The target is a VRR-NUC domain-containing protein from Mammaliicoccus.

Target sequence: MAGPEKKVELAIIKWLESYNGKDGPPYHTVVYKIHGGSQFQKSGIPDILCSYFGHFVAIEVKRPDGKGELSTNQIINLIKINMSGGIGIVAKSLDEVKQRLSEHGIYKPNPETYASRSTQRITEEHINGFRDI

Starting antibody Fv, with heavy (H:) and light (L:) chains each numbered sequentially: VH: EVQLQESGPSLVKPSQTLSLTCSVTGDSVTSDDWSWIRKFPGNKLEYMGYIRDNGYIYYHPSLKSRISITRDTSKNQYYLQLNSVTTEDTATYYCARGDLEYWGQGTSVTVSS VL: DIVLTQSPATLSVTPGDSVSLSCRASQSVEFFLHWYQQKSHESPRLLIKYADDRESGIPSRFSGSGSGTDFTLSINSVETEDFGMYFCQQDDDLPYTFGGGTKLEIK

This is the structural model for those sequences.
């Protein structure tokens, strides 16, 4: 049985991914779970990193009972994320994630405007060449 | 305390549009996910769809061609519209918040000639 | 669609009995399985979320267990106020679905 923090993490991931098509596009979010334990990993990386409707969102999950504390590195990383125009969130529940995102007023980007921000794209030719490997 | 109340007609004729309102108090309609669920005669529950904090909408695939969920943030309400109803749409309709921890009292809708 | 099969359909008991209600999923829903009570003329009430997390204000005689495909709601020493319908619900995958219900009735 998963522990309390793990259940919150999975609920958040499932909720974020439910914006996407069931077996493919559209992709409104891209969600990465950060697993600890590697000596090569930077310290204090938030538990969940997400592209959320074109915005960088990073979520540090705390125990539902509120007993966990943020490390200095976690705090610094969240500050850097916020200062760079990302959205750093600390949450002990899915409801807190929903509330923090609603406070930022994040809505679907205009498809035409979003596409014009890209300076490099994976072309169809690029993807087809990869498939031949 | 979060409270939800459904309102709308109790009788709708076949081929017409069913329109229901959920009035929300104690919370903002933009702070969580807001759902519609219906319960058919015989105790079968169906999750119909939701509207999320950022306005993103999900519809059950079997209803997608005739369902609409919208909201009015100034009135703190959200709405269900179901087009081209048949007697098979006779059910009790509920609005609900988030992870379905808060439910309205339900409104009984009969589709009959 | 994920089908949730609840058994038994009806469970007749005397107050004070302990009972278990079953919910089986047609595929794994991990722990994204929730239990609701619905009494006559009332709306559903959340009892247990995420398989085994009792909702605030729910009496301790209610408990949930299981993961994956097999889930159980247990009521230790049934009280007269517990009679009614019980539903399981999954939100692991869209469309979200409910079980057919178990009616808990007085013997």
């Amino acid at each position: 049985m998963a522990g309390p923090e793990k259940k919150v993490e999975l609920a958040i991931i499932k909720w974020l991914e439910s914006y996407n098509g069931k077996d493919g596009p559209p992709y409104h979010t891209v969600v990465y779970k950060i697993h600890g334990g590697s000596q090569f990993q930077k310290s204090g990386i938030p538990d969940i990193l997400c592209s959320y409707f074109g915005h960088f969102v990073a979520i540090e999950v705390k125990r539902p009972d509120g007993k966990g504390e943020l490390s200095t590195n976690q705090i610094i990383n969240l500050i850097k994320i916020n200062m760079s125009g990302g959205i750093g969130i600390v949450a002990k529940s899915l409801d807190e994630v929903k509330q923090r995102l609603s406070e930022h007023g994040i809505y679907k980007p205009n498809p035409e405007t979003y596409a014009s921000r890209s300076t490099q794209r994976i072309t169809e030719e690029h993807i087809n060449g990869f498939r031949d490997i | 305390e979060v409270q939800l109340q459904e309102s709308g007609p109790s009788l709708v004729k076949p081929s017409q549009t069913l329109s229901l309102t959920c009035s929300v108090t104690g919370d903002s309609v933009t702070s969580d996910d807001w759902s519609w669920i219906r319960k058919f005669p015989g105790n079968k529950l169906e999750y119909m769809g939701y509207i999320r904090d950022n306005g993103y909408i999900y519809y059950h695939p079997s209803l997608k061609s005739r369902i609409s969920i919208t909201r009015d943030t100034s009135k703190n309400q959200y709405y269900l519209q179901l087009n081209s109803v048949t007697t098979e749409d006779t059910a009790t309709y509920y609005c609900a918040r988030g992870d379905l921890e808060y439910w309205g009292q339900g409104t009984s809708v009969t589709v009959s000639s | 669609d994920i089908v949730l099969t609840q058994s038994p359909a009806t469970l007749s008991v005397t107050p004070g009995d302990s009972v278990s209600l079953s919910c089986r999923a047609s595929q794994s829903v991990e722990f994204f399985l929730h239990w609701y009570q619905q009494k006559s003329h009332e709306s559903p009430r959340l009892l247990i979320k995420y398989a085994d997390d009792r909702e605030s204000g729910i009496p301790s005689r209610f408990s949930g267990s299981g993961s994956g495909t097999d889930f159980t709601l247990s009521i230790n020493s049934v009280e007269t106020e517990d009679f009614g319908m019980y539903f399981c619900q999954q939100d692991d995958d869209l469309p979200y679905t409910f079980g057919g219900g178990t009616k808990l009735e007085i013997k």

Every structure and outcome here is a computed prediction, and none has been measured in a laboratory.

## Variant 1: L:F31M

What happens when L:F31M puts methionine in place of phenylalanine in CDR-L1?

Prediction: The edit is expected to help, and it is carried forward. The phenylalanine lies against target A2, K7 and L10, while methionine keeps only K7 and L10. Elsewhere, L:L94 loses a backbone hydrogen bond to target K22. A flexible hydrophobic chain may fit this helix surface more easily than a rigid ring, but the contacts alone do not explain the gain.

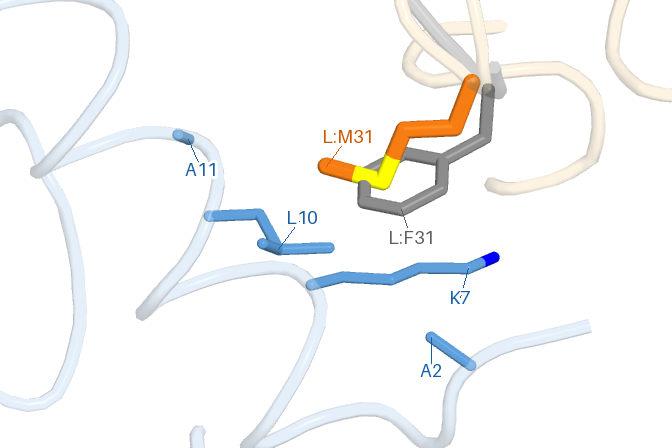
L:F31M beside target A2, K7, L10 and A11, with the old side chain in gray, the new one in orange and target residues in blue. Dashes in these pictures mark polar contacts in a single prediction; some don't hold up in repeat predictions, and the text doesn't count them.

## Variant 2: L:D92Y

How does L:D92Y, an aspartate-to-tyrosine edit in CDR-L3, affect the design?

Prediction: This variant is predicted to bind worse than the best design so far and is set aside. The aspartate forms a salt bridge and a backbone hydrogen bond with target K14, whereas tyrosine only grazes that lysine. Losing the charge pair is the likely cost.

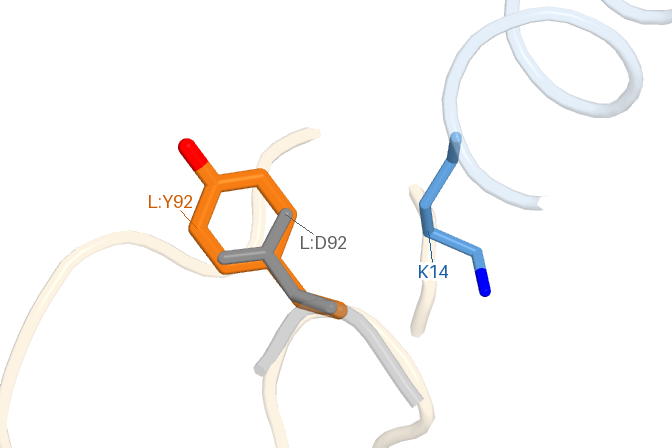
L:D92Y next to target K14.

## Variant 3: H:R52Y

What does H:R52Y do in CDR-H2?

Prediction: It is expected to reduce affinity sharply, so the arginine stays. H:R52 rests against target W15 and Y19 and hydrogen-bonds to S18 and the backbone of W15. With tyrosine, the complex has no reliable predicted arrangement, so its contacts are unknown. A stiff ring probably cannot reproduce arginine's combination of reach, packing and hydrogen-bond donors.

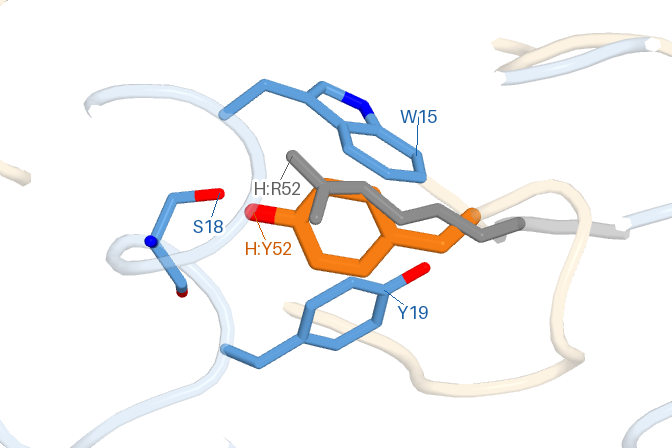
H:R52Y laid onto the earlier design's pose, with target W15, S18 and Y19.

## Variant 4: H:R52V

How does a small, branched residue fare at the same position, in H:R52V?

Prediction: Valine is predicted to be strongly deleterious and is not kept. Again the binder cannot be placed with confidence. Valine is presumably too short to span target W15 and Y19, and its side chain cannot hydrogen-bond to S18 or the W15 backbone.

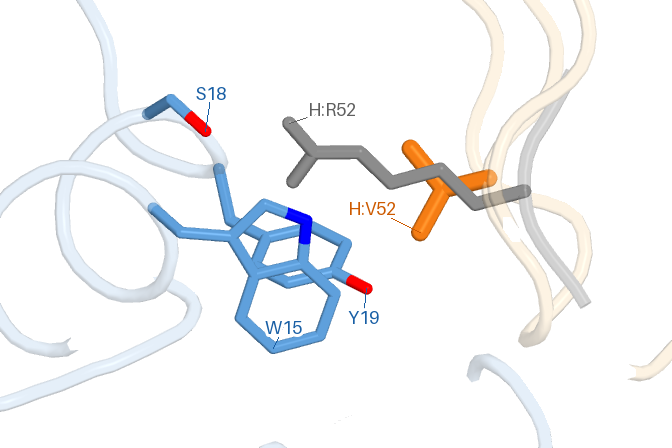
H:R52V superimposed on the earlier design's pose, near target W15, S18 and Y19.

## Variant 5: L:D52K

What follows from reversing a charge in CDR-L2 with L:D52K?

Prediction: The reversal is expected to hurt badly, and the aspartate is retained. L:D52 forms a salt bridge with target K7, as does its neighbor L:D53. The variant yields no trustworthy pose, but a lysine facing K7 would plausibly turn attraction into repulsion.

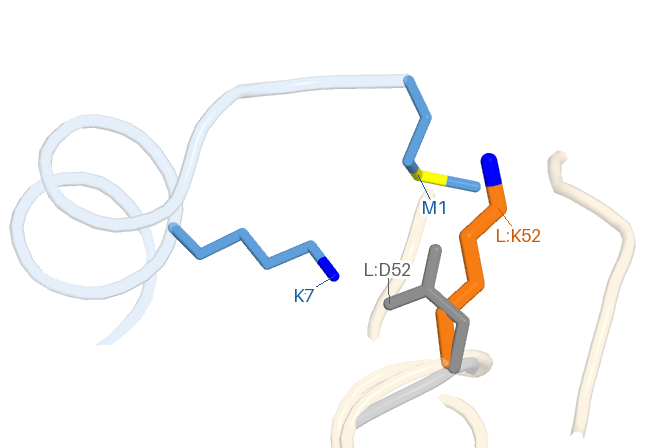
L:D52K laid onto the earlier design's pose, with target M1 and K7.

## Variant 6: H:D99Y

What is the effect of H:D99Y, which brings an aromatic ring into CDR-H3?

Prediction: The variant is predicted to bind far worse and is dropped. H:D99 pairs with target K98, although it also sits near the like-charged target D95. With tyrosine, the binder's placement becomes uncertain. Any relief from repulsion by D95 seems to be outweighed by losing the salt bridge or adding bulk.

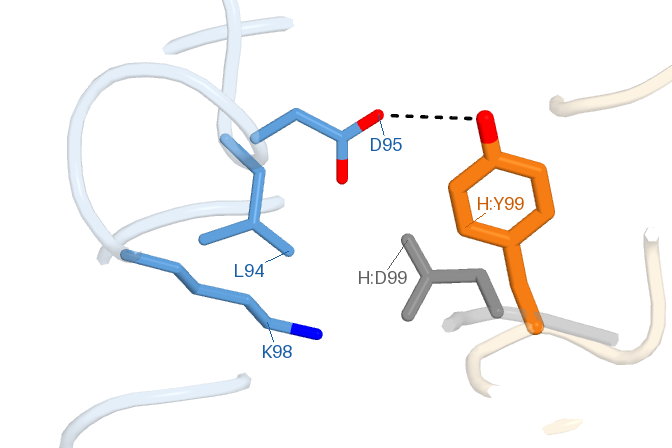
H:D99Y with target L94, D95 and K98.

## Variant 7: H:D33G

What happens when H:D33G removes a side chain from CDR-H1?

Prediction: A large reduction in affinity is expected, so the edit is not adopted. The aspartate links two target helices, through a hydrogen bond to W15 and a salt bridge to K98. Glycine has no side chain to do either and may also loosen the loop. No dependable pose emerges to confirm this reading.

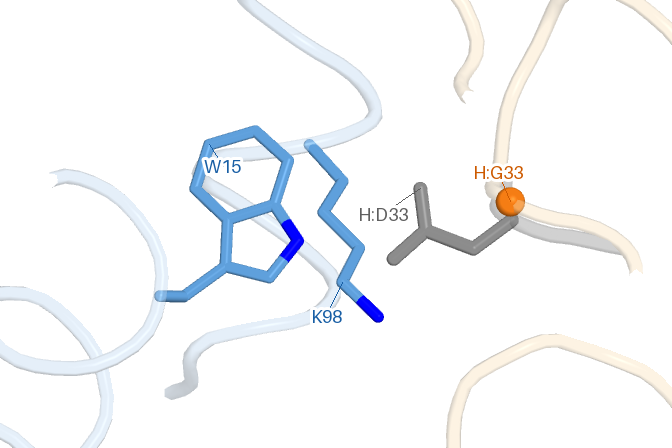
H:D33G superimposed on the earlier design's pose, with target W15 and K98.

## Variant 8: H:D99E

How does lengthening the acidic side chain with H:D99E play out in CDR-H3?

Prediction: This edit is expected to enhance affinity and joins L:F31M in the best design so far. Like aspartate, glutamate forms a salt bridge with target K98 and remains close to target D95, but it also packs against target L94. The extra methylene appears to add hydrophobic contact while preserving the charge that tyrosine removed.

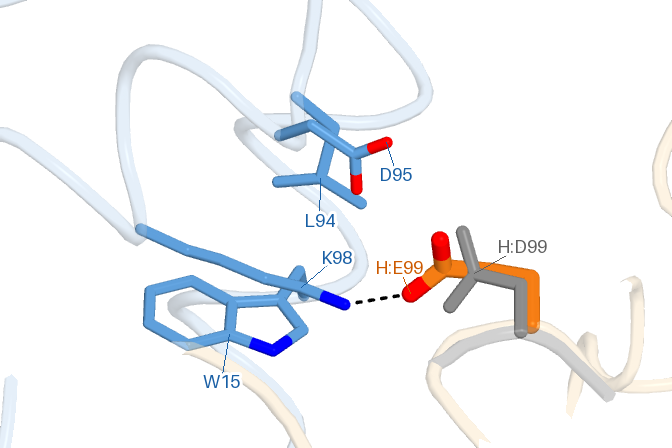
H:D99E among target W15, L94, D95 and K98.

## Variant 9: H:D33G with H:E99 present

What does H:D33G do now that the design carries H:E99?

Prediction: The edit is predicted to be deleterious, though less severely than before, and H:D33 stays. The hydrogen bond to target W15 and the salt bridge to target K98 disappear, and glycine makes no lasting contact. Neighboring H:D32 gains packing against K98. That contact and the longer H:E99 may cushion the loss without making up for it.

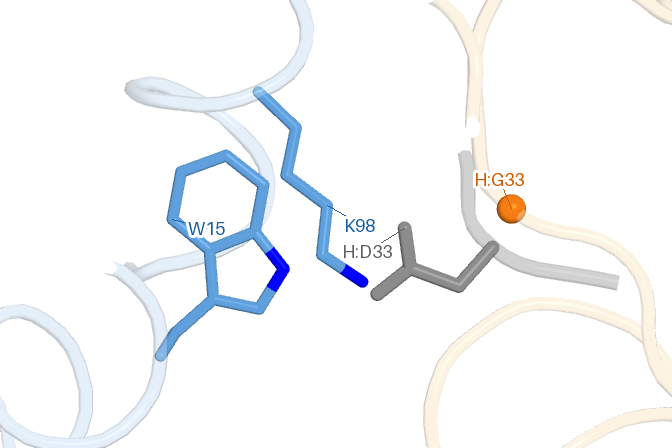
H:D33G beside target W15 and K98.

## Variant 10: H:D53P

How does the design respond to a proline in CDR-H2, introduced by H:D53P?

Prediction: The proline variant is predicted to bind better and becomes the best design so far. The aspartate hydrogen-bonds to target S102, and proline packs against that serine instead. The hydrogen bond therefore seems dispensable. Proline may stiffen the loop next to H:R52, or spare the cost of stripping water from a charged group.

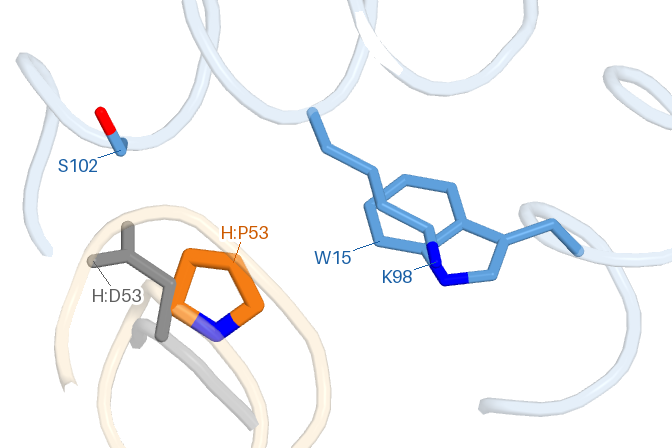
H:D53P near target W15, K98 and S102.

## Variant 11: H:R52V with H:P53 present

What comes of H:R52V with proline now next door?

Prediction: It is again expected to hurt severely and is discarded. The arginine still packs on target W15 and Y19 and hydrogen-bonds to S18 and the W15 backbone, while the valine variant has no convincing pose. The edits gained since variant 4 do not appear to compensate for losing these contacts.

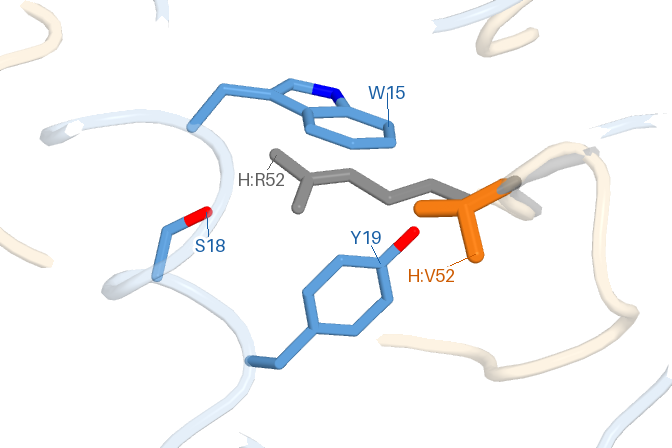
H:R52V laid onto the earlier design's pose, with target W15, S18 and Y19.

## Variant 12: H:S31K/L:E55V/L:L94H

What is the joint effect of H:S31K/L:E55V/L:L94H, in CDR-H1, CDR-L2 and CDR-L3?

Prediction: The combination is predicted to be beneficial, and all three edits are carried forward. H:K31, like the serine, only brushes target K98, Q99 and S102, and neither residue at L:55 keeps a consistent target contact. Where L:L94 merely skims target S18 and K22, histidine packs on S18 and makes a backbone hydrogen bond to K22. L:D93 also gains packing against K22. The visible change is thus in CDR-L3, but no single edit can be credited.

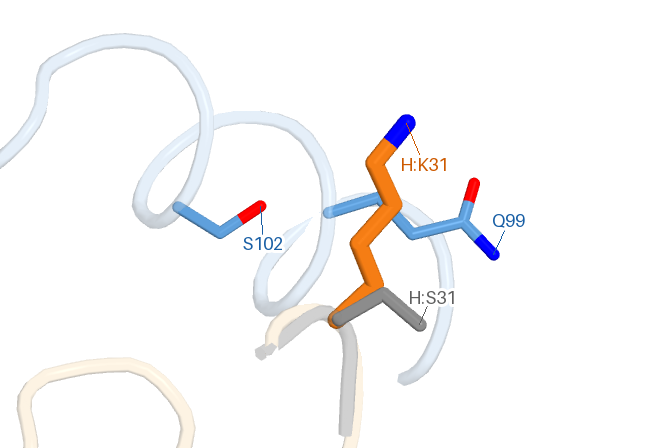
H:S31K with target Q99 and S102.

## Variant 13: H:K31D

What happens when H:K31D swaps the new lysine for an acid?

Prediction: Affinity is expected to fall steeply, so the lysine is kept. Lysine lightly touches target K98, Q99 and S102, whereas aspartate packs against target K108. Farther away, L:Y50 loses its backbone hydrogen bond to target K7, and L:D93 stops packing on target K22. These distant losses suggest that the whole binder shifts, though the local contacts do not show why.

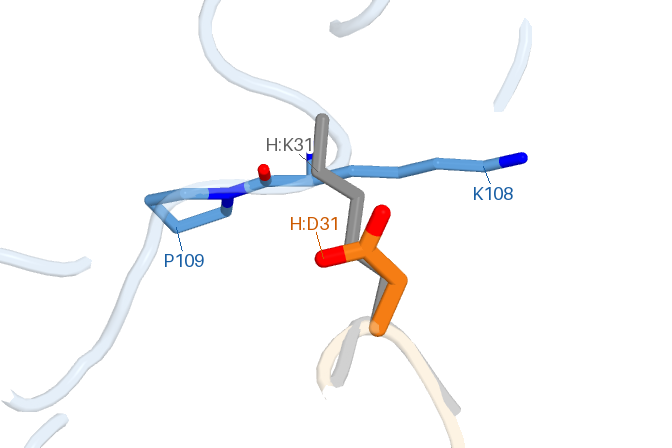
H:K31D with target K108 and P109, the old binder laid onto the new pose.

## Variant 14: L:Y50I

How does L:Y50I, trading a ring for a branched chain in CDR-L2, turn out?

Prediction: This variant is predicted to bind much worse and is not pursued. The tyrosine packs on target A11 and makes a backbone hydrogen bond to target K7, but isoleucine holds no stable contact. L:H94 also loses its contacts with target S18 and K22. The broad ring may help seat the light chain along the helix in a way isoleucine cannot.

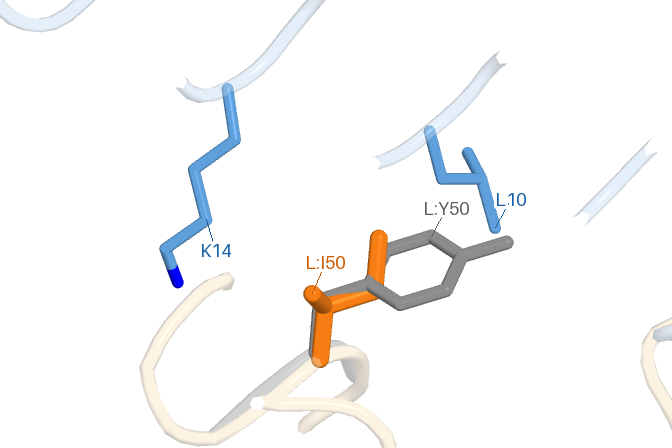
L:Y50I with target L10 and K14, the old binder laid onto the new pose.

## Variant 15: H:Y50F/H:Y56R/L:D92N

What do H:Y50F/H:Y56R/L:D92N do together in CDR-H2 and CDR-L3?

Prediction: The set is expected to hurt greatly, and none of it is kept. H:Y50F gives up a faint contact with target S18. H:Y56 packs on target Y19; arginine keeps that contact, adds packing on target H28 and F53 and hydrogen-bonds to H28, but comes close to the positive target K108. L:N92 hydrogen-bonds to target K14 without the aspartate's salt bridge. Elsewhere, H:P53 gains packing on target W15, while H:D33 loses it on K98 and L:H94 on S18. Poorer charge matching could outweigh the added contacts, although the edits cannot be judged separately.

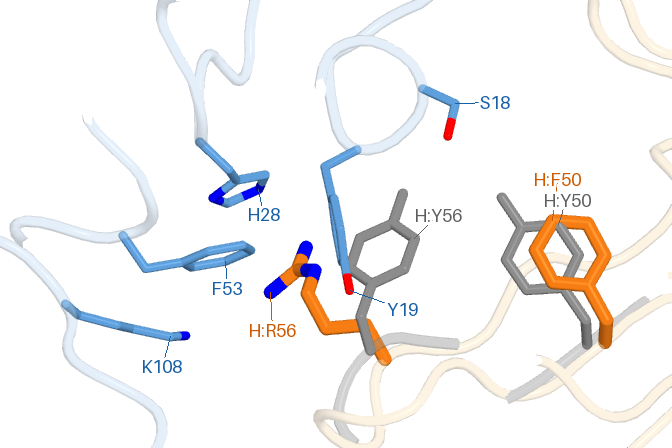
H:Y56R and H:Y50F with target S18, Y19, H28, F53 and K108.

## Variant 16: H:R52I

How does isoleucine, a little larger than valine, perform in H:R52I?

Prediction: The edit is predicted to be highly deleterious, and the arginine remains. As with tyrosine and valine, no credible pose is found. Hydrophobic bulk alone seems unable to replace a side chain that both packs on target W15 and Y19 and hydrogen-bonds to S18 and the W15 backbone.

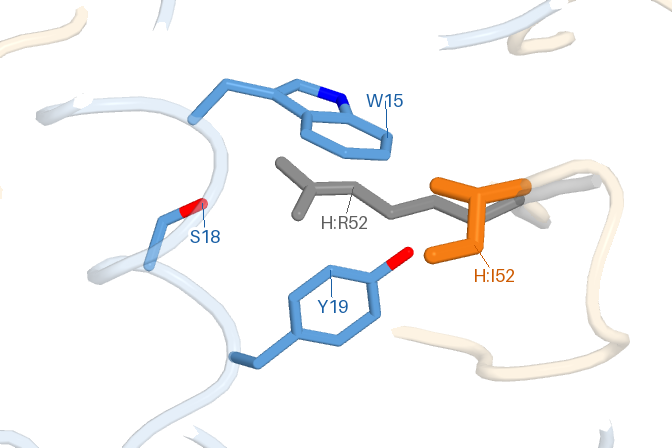
H:R52I superimposed on the earlier design's pose, with target W15, S18 and Y19.

## Variant 17: L:Y96W

What does enlarging a CDR-L3 ring with L:Y96W do?

Prediction: The edit is predicted to be neutral, so the tyrosine stays. Both rings make only glancing contact with target S18, and L:D93 loses its packing on target K22 with little apparent consequence. This position seems to tolerate a larger ring without benefiting from it.

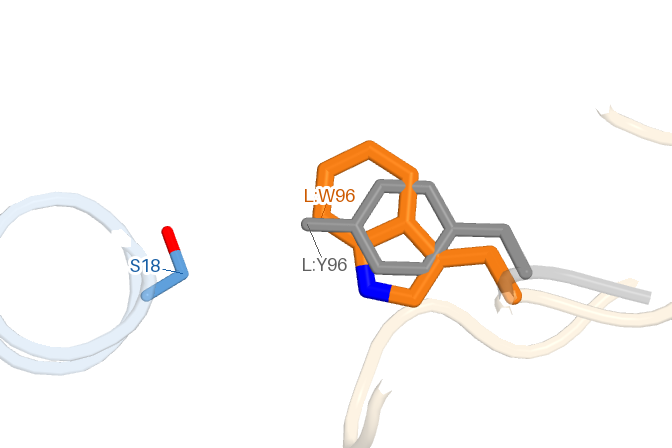
L:Y96W beside target S18.

## What this target wants from a binder

The best design overall is variant 12, carrying H:S31K/H:D53P/H:D99E/L:F31M/L:E55V/L:L94H. It is predicted to bind far better than the starting design, with a confidently modelled interface.

Final sequence: VH: EVQLQESGPSLVKPSQTLSLTCSVTGDSVTKDDWSWIRKFPGNKLEYMGYIRPNGYIYYHPSLKSRISITRDTSKNQYYLQLNSVTTEDTATYYCARGELEYWGQGTSVTVSS VL: DIVLTQSPATLSVTPGDSVSLSCRASQSVEMFLHWYQQKSHESPRLLIKYADDRVSGIPSRFSGSGSGTDFTLSINSVETEDFGMYFCQQDDDHPYTFGGGTKLEIK

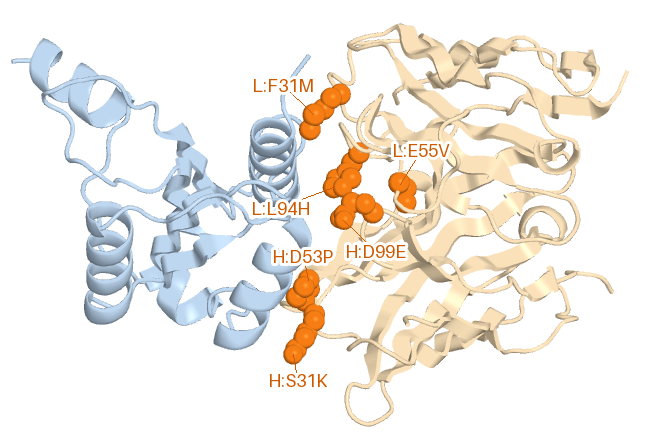
The whole final complex, with the target in pale blue, the binder in pale orange and side chains that differ from the start as orange spheres.

The predictions favor acidic side chains facing the target's lysines. L:D52 and L:D53 meet K7, L:D92 meets K14, L:D93 meets K22, and H:D32, H:D33 and H:E99 gather around K98. Of these, L:52, L:92, H:33 and H:99 were edited, and each fares worse without its acid. At H:99, glutamate is preferred to aspartate, even with target D95 nearby.

Around target W15, S18 and Y19, the predictions favor arginine at H:52, which supplies both packing and hydrogen bonds. Along target K7, L10 and A11, they favor methionine at L:31 and tyrosine at L:50, and against target S102, proline at H:53. H:K31, L:V55 and L:H94 are supported as a group.

The edits to avoid, by these predictions, are those that remove or reverse a charge paired with a target lysine, put tyrosine, valine or isoleucine at H:52, replace L:Y50 with isoleucine, or place aspartate at H:31. Added contacts do not by themselves make a better design, and they seem to help most when the existing charge pairs are preserved.